A binder for this site on the DUF2442 domain-containing protein had to reconcile two kinds of chemistry. Exposed aromatic and aliphatic side chains offered surface to bury, but they lay among acidic groups that are costly to remove from water without a polar partner.

Target sequence: MYPSVIKVTAETDYQIVVEFDNKESGILDLKPYLTVGVFRKLADPAVFNTVKVSFDTVEWANGVDLDPEFIYDKCIKKQSGQRLEGGVSLS

Starting minibinder, 86 residues: SIDDILKSLDEMSLNEVIEIVEDIVKNMDLSRKEYNKLHGKFKKLMDRNEKEIKSDPELLKRAKEAGRAIYRYARKKGWAPFFANQ

In silico complex, binder last:
């Protein structure tokens, strides 16, 4: 079964930081979706910043939610911790 | 009707709600409007009962499976489940 979202934080530039119940975390960039249907409403920062955990996924105050399998598949997974010299990025 | 089924869920146990929702997505051909009602109703019931669900590991697993089945139904129909307006 795909991991569940247990924590979410709205970040700048229409990103969300997501923590999963398998101890993984990642960043999901929602910019590509902001021109598509109901996601257009999220382009308002006042709406975007309402994101919260809802059961096993995330939901915004306007009722938009995401499939948790979509979140896990699309987010860039990151190891918790320190950055090394040379700007190494994990994905 | 789907409306009558969904209204009746308010009076049922969580195990019964999960079973009925799973049966709906397995056996019924839903319009987009009917799907939206089912998805929204299921979310409301899970949110309303979150404490009970999270305190019972088997119930939590079953509720997650049912929620994922609802999303997969929309994905099979080509309705973008990452869009709430359906």
């Amino acid at each position: 079964m795909y991991p569940s979202v247990i924590k979410v934080t709205a970040e700048t530039d229409y990103q969300i930081v997501v923590e999963f119940d398998n101890k993984e975390s990642g960043i999901l960039d929602l910019k590509p979706y902001l021109t598509v249907g109901v996601f257009r409403k999220l382009a308002d920062p006042a709406v975007f910043n309402t994101v919260k955990v809802s059961f096993d996924t995330v939901e915004w105050a306007n009722g938009v939610d995401l499939d948790p399998e979509f979140i896990y598949d699309k987010c860039i997974k990151k190891q918790s911790g320190q950055r090394l010299e040379g700007g190494v990025s994990l994905s | 009707s789907i409306d009558d089924i969904l209204k009746s869920l308010d009076e049922m146990s969580l195990n019964e709600v999960i079973e009925i929702v799973e049966d709906i997505v397995k056996n019924m051909d839903l319009s987009r409007k009917e799907y939206n009602k089912l998805h929204g109703k299921f979310k409301k019931l899970m949110d309303r009962n979150e404490k009970e669900i999270k305190s019972d590991p088997e119930l939590l697993k079953r509720a997650k499976e049912a929620g994922r089945a609802i999303y997969r139904y929309a994905r099979k129909k080509g309705w973008a489940p990452f869009f709430a307006n359906q």

All structures were computed, and every verdict on binding was a prediction drawn from the modelled interface rather than a measurement. The starting binder met the target through helices 3 and 4 and a C-terminal strand. Each variant applied one or more swaps to the baseline, the best binder up to that point.

## Variant 1

With K64->F and R68->Y in helix 4, the binder ranked far worse than the start. K64 had formed a salt bridge with target D21, R68 had formed one with target D56, and both had hydrogen-bonded to target S4. Aromatic rings cannot replace those charges, but the variant could not be placed reliably, so its contacts and each swap's share of the loss remained unknown.

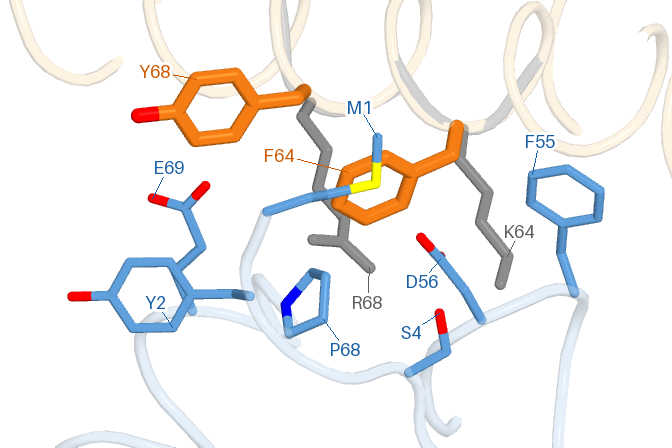
K64->F and R68->Y overlaid on the earlier pose, with old side chains in gray, new ones in orange and target residues, including S4, F55 and D56, in blue. Each close-up shows one of several predicted models, with close polar atoms joined by dashes; a bond that most other predictions lack is treated as absent in the text.

## Variant 2

K43->A and F83->R were together predicted to weaken binding. In helix 3, K43 had formed salt bridges with target E59 and D65, whereas alanine only grazed D65. The new R83, on the strand, paired with D65, but this apparently did not make up for shortening the lysine.

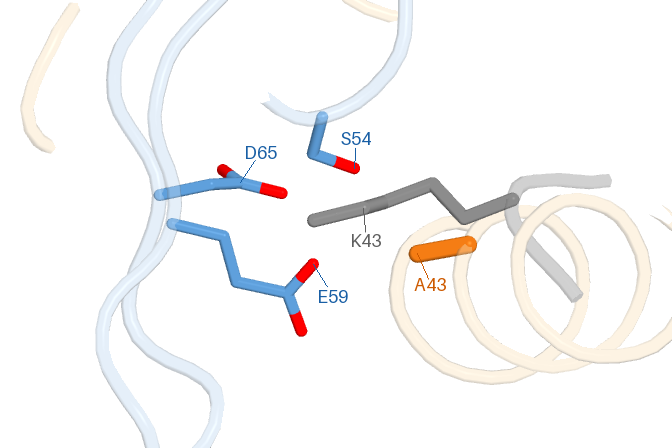
K43->A beside target S54, E59 and D65.

## Variant 3

The modelled interface improved with K64->I alone, and this variant became the baseline. Isoleucine rested against target D56 and gave up the lysine's contacts with target M1, S4, D21 and F55. Binder E50 and K54 now met F55, although binder A63 left it and other contacts lapsed. The lysine's polar bonds may have repaid little of their desolvation cost, making a compact nonpolar group a better fit.

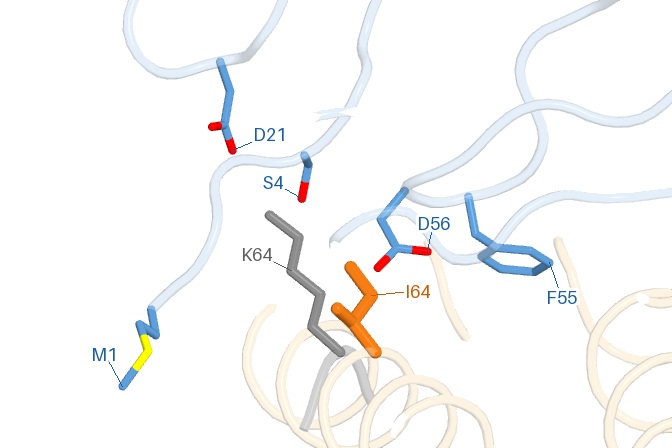
K64->I among target M1, S4, D21, F55 and D56.

## Variant 4

The helix 3 pair M46->Y and D47->E ranked worse than the new baseline. Tyrosine lay against target F55 as methionine had, and glutamate still placed a negative charge near target E59. Binder E50, I53 and K54 all lost contact with F55, suggesting that the pair disturbed the packing around that ring without relieving the repulsion.

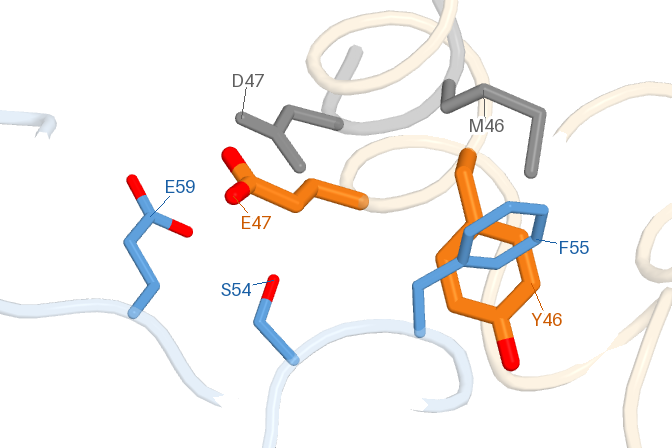
M46->Y and D47->E near target S54, F55 and E59.

## Variant 5

Combining R68->M with F82->Y was predicted to diminish binding sharply. R68 had hydrogen-bonded to target S4 and the Y2 backbone, paired with D56 and leaned on P68; methionine reached only target M1. On the strand, F82 had touched target Y33, V36, F39 and F70, of which tyrosine kept just F70. A polar network and a hydrophobic cluster thus suffered together, and either could have driven the result.

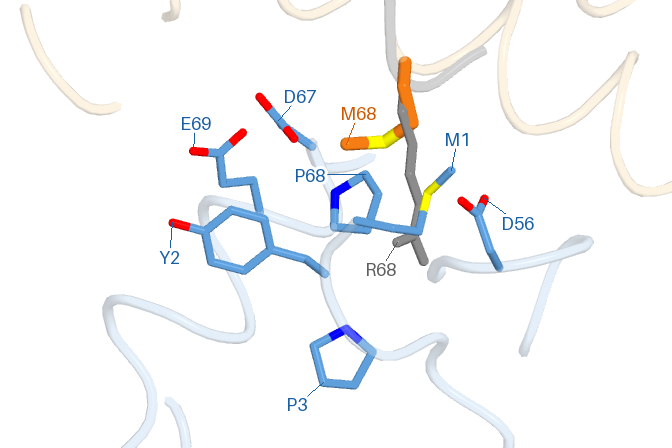
R68->M with target M1, Y2, D56 and P68.

## Variant 6

The single swap Y71->V made the modelled interface deteriorate greatly. From helix 4, tyrosine had stretched across target L66, D67 and P68 and hydrogen-bonded to D65. Valine retained only the D67 contact, probably because its short, branched side chain could not cover the surface that a flat ring had spanned.

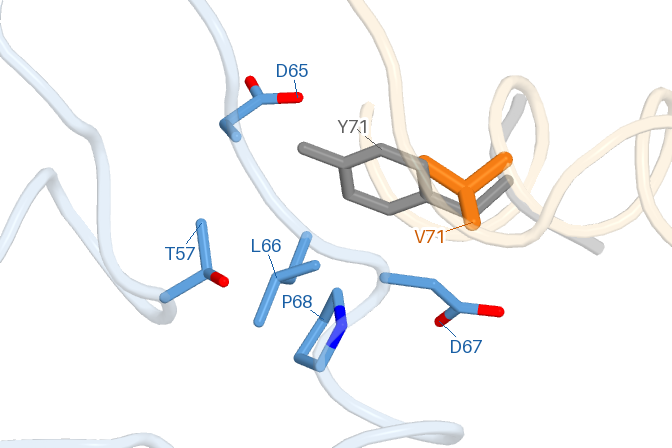
Y71->V against target D65, L66, D67 and P68.

## Variant 7

A variant carrying Y71->G and P81->F ranked worse. Glycine left only a glancing contact with target D67, while phenylalanine in the binder's loop met target F70 just as proline had. Removal of the ring at 71 was again a plausible cause, though the contacts did not explain why the penalty was smaller than with valine.

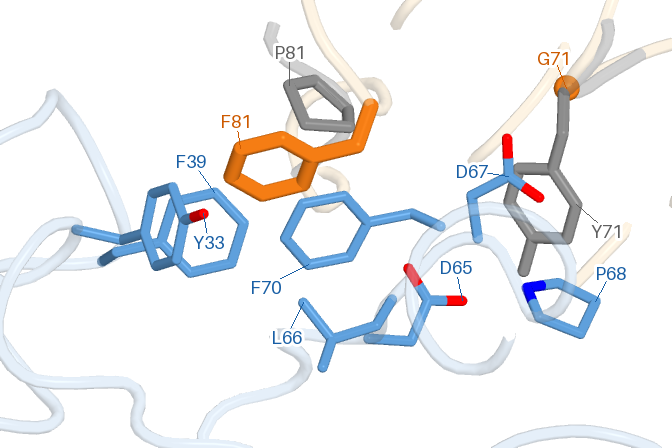
Y71->G and P81->F near target D65, D67, P68 and F70.

## Variant 8

M46->F together with F83->Y was predicted to weaken binding. Position 46 stayed on target F55, but the backbone hydrogen bond between binder residue 83 and target D65 disappeared, as did the contact of binder A84 with target V38. Since tyrosine offers the same backbone groups as phenylalanine, the strand may have shifted.

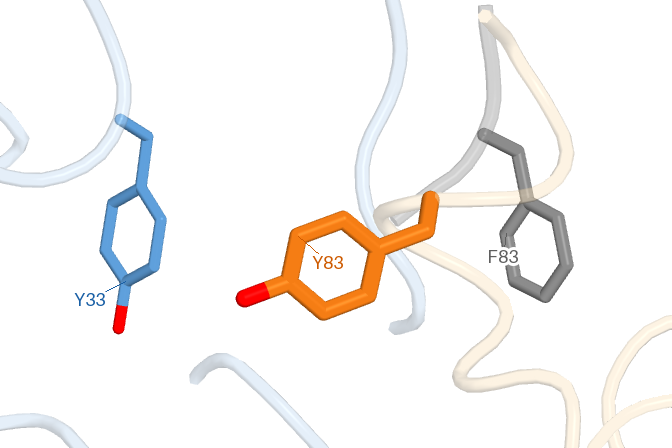
F83->Y near target Y33, with the old binder overlaid on the new pose.

## Variant 9

E50->S left the ranking essentially unchanged and was not kept. Glutamate in helix 3 had lain against target F55, which serine scarcely reached, and binder R75 exchanged target D73 for D67 as a salt-bridge partner. This particular contact with F55 seemed to contribute little.

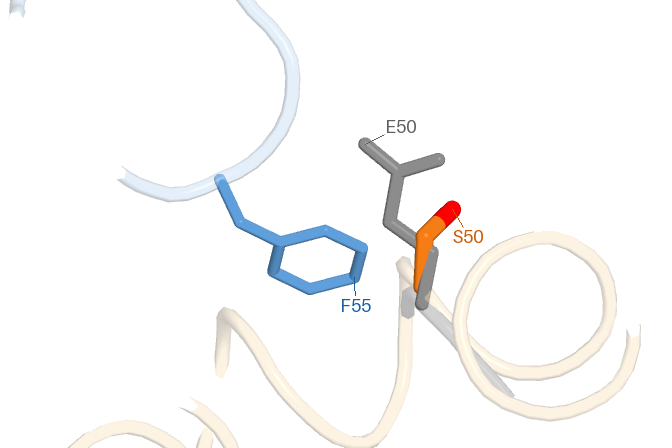
E50->S beside target F55.

## Variant 10

L14->M and Y71->F were jointly predicted to boost binding, and both entered the baseline. Phenylalanine preserved the packing across target L66, D67 and P68 without the hydrogen bond to D65, and binder K43 gained packing against target E59. Residue 14, in helix 2, had no persistent target contact before or after. The hydroxyl at 71 therefore appeared dispensable, although neither swap could be credited alone.

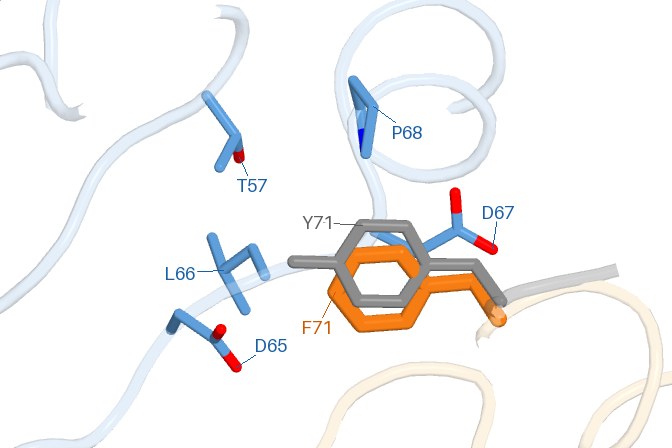
Y71->F against target D65, L66, D67 and P68.

## Variant 11

With R72->L, the modelled interface held about level, and the baseline stood. Leucine in helix 4 lost the arginine's salt bridge to target E69 and found no lasting partner, while binder E65 and R68 picked up contacts with target M1. Either those contacts compensated or the bridge was worth little, as is common for charge pairs exposed to water.

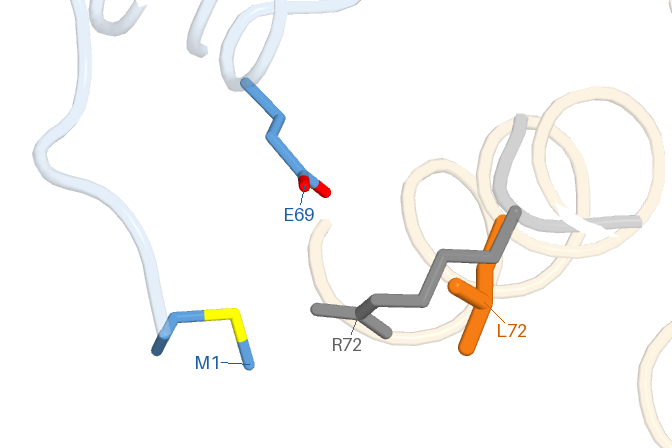
R72->L near target M1 and E69.

## Variant 12

The strand swap A84->L made no appreciable difference to predicted binding and was set aside. Alanine had sat against target V38 and V64, but leucine engaged neither consistently; binder R68 meanwhile gained contact with target M1. The added hydrophobic bulk apparently found no pocket to fill.

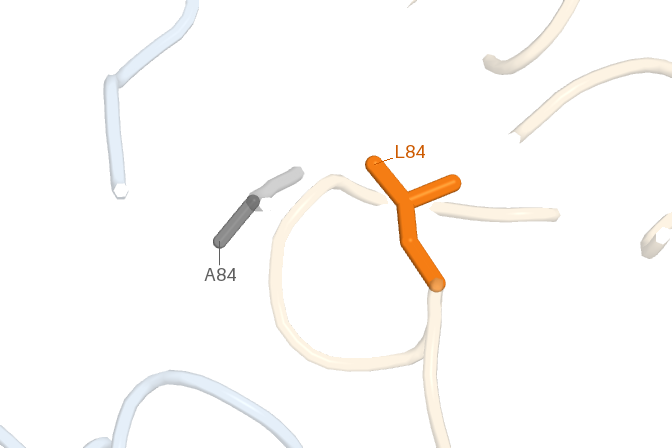
A84->L with the old binder overlaid on the new pose and no target residue close enough to draw.

## Variant 13

Pairing I64->Y with R68->L gave a variant that ranked worse. Tyrosine added target M1 and F55 to the existing D56 contact, although binder L60 lost F55. Leucine touched target E69 but could not reproduce the arginine's bonds to target Y2, S4 and D56. Wider packing at 64 was seemingly a poor exchange for that polar network.

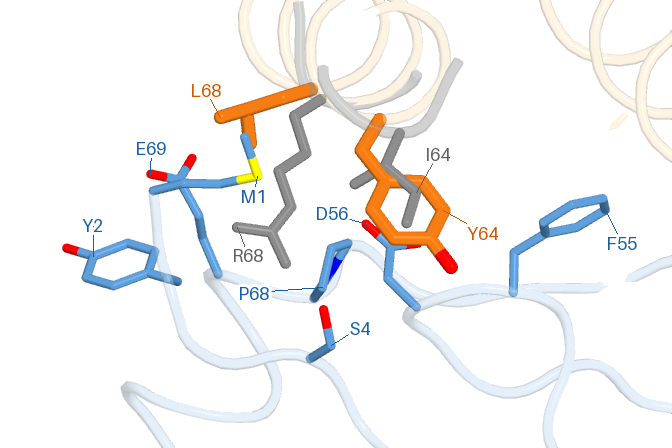
I64->Y and R68->L among target M1, Y2, S4, F55, D56 and E69.

## Variant 14

The modelled interface deteriorated severely with F71->L and Q86->Y. Leucine held target D67 but lost L66 and P68, and binder H39 no longer hydrogen-bonded to target D65. The terminal residue, which had only skimmed target V38, now bonded to the backbone of target N62 and rested on G63. These gains were insufficient, consistent with position 71 needing a ring's shape as well as hydrophobicity.

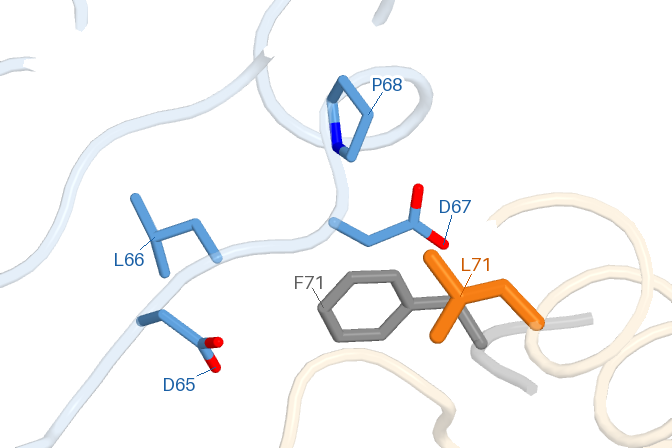
F71->L beside target D65, L66, D67 and P68.

## Variant 15

I64->H and the reversion F71->Y were predicted to diminish binding. Histidine touched target F55 as well as D56, and tyrosine recovered its hydrogen bond to target D65. Elsewhere, binder K43 lost its packing against target E69's fellow acid E59, and binder R75 lost its salt bridge with target E69. Both swaps increased polarity, so a higher desolvation cost was plausible, but their effects were not separated.

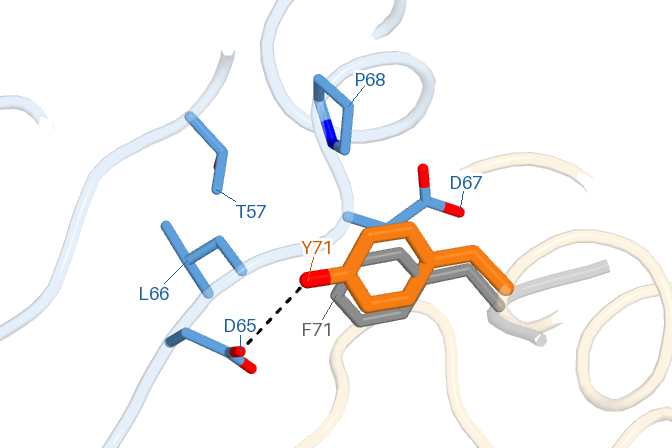
F71->Y with target D65, L66, D67 and P68.

## Variant 16

The combination of I53->M and L60->F ranked about even with the baseline and was not carried forward. Both positions, in helices 3 and 4 respectively, continued to touch target F55. Binder K54 lost that ring and binder K43 lost its bridge to target D65, so the new side chains seemed to rearrange the contacts without net benefit.

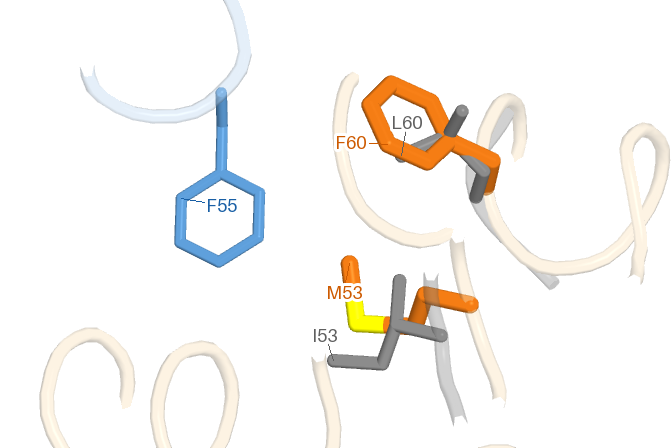
I53->M and L60->F around target F55.

## Variant 17

D4->L and Y35->V were predicted to strengthen binding, and the baseline took up both. Neither position, in helices 1 and 3 respectively, contacted the target consistently before or after. Elsewhere, binder P81 gained a backbone hydrogen bond with target D67, binder F82 reached target V36, and binder K43 bonded to target S54 while losing its bridge to D65. An indirect effect on the binder's shape was possible, but the contacts did not establish a cause.

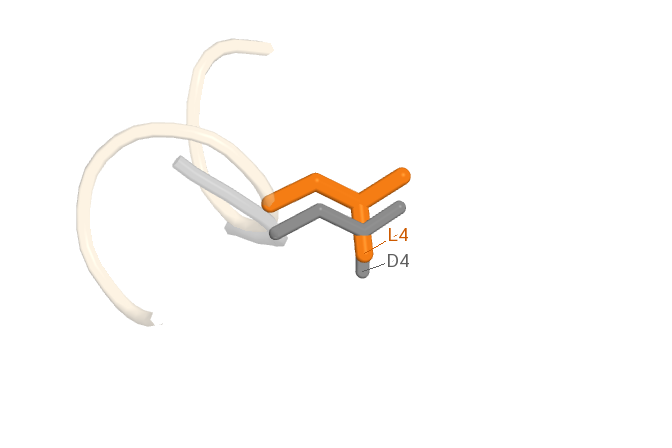
D4->L, with no target residue near enough to be shown.

## Variant 18

With R68->T and F83->V, the design ranked far worse. Neither new residue kept a stable hold on the target: the arginine's contacts with target Y2, S4, D56 and P68 vanished, along with the backbone bond from residue 83 to target D65. Binder P81 also lost its backbone bond to target D67. Threonine was probably too short to stand in for arginine, though the loosened strand pairing may have mattered as well.

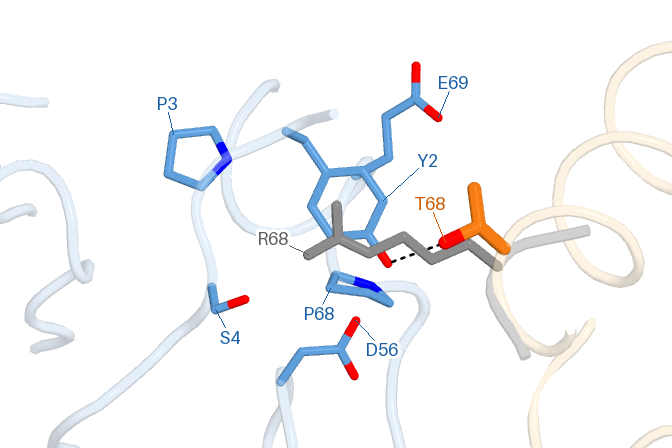
R68->T near target Y2, S4, D56 and P68.

## The final design and the target's preferences

Variant 17 was the best overall and ranked far better than the start, with a confidently predicted interface. It carried D4->L, L14->M, Y35->V, K64->I and Y71->F.

Final sequence: SIDLILKSLDEMSMNEVIEIVEDIVKNMDLSRKEVNKLHGKFKKLMDRNEKEIKSDPELLKRAIEAGRAIFRYARKKGWAPFFANQ

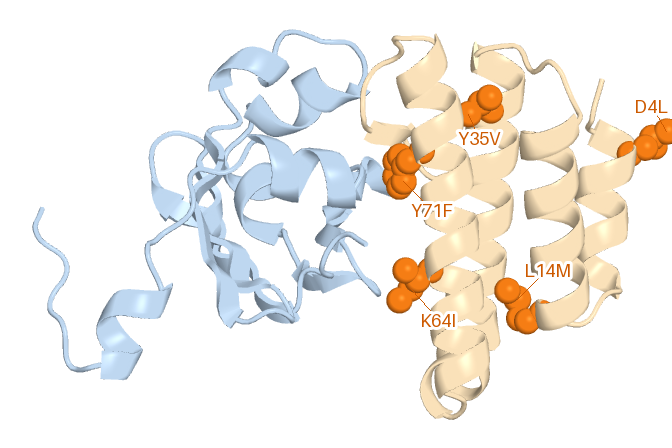
The final complex, with the target in pale blue, the binder in pale orange and side chains that differ from the start as orange spheres.

On binder helix 4, the predictions favored an aromatic ring at 71 lying across target L66, D67 and P68, with phenylalanine in the best designs. They favored isoleucine over lysine at 64, and arginine at 68, whose long, charged side chain linked target Y2, S4 and D56. Every variant lacking that arginine ranked lower, although each also carried a second swap.

Along the binder's C-terminal segment, the favored arrangement placed F82 against target V36, V38, F39 and L66, with backbone hydrogen bonds from P81, F83 and N85 to target D67, D65 and G63. Helix 3 supplied polar partners for the target's acids, H39 for D65 and K43 for E59, while binder M46, E50, K54 and L60 surrounded target F55.

The predictions argued against small or aliphatic residues at binder position 71 and uncharged replacements at 68. On evidence from paired swaps only, they also disfavored aromatic rings at 46, shortening K43 and replacing F82 or F83. The swaps tried at 50, 53, 60, 72 and 84 were tolerated but brought no predicted gain.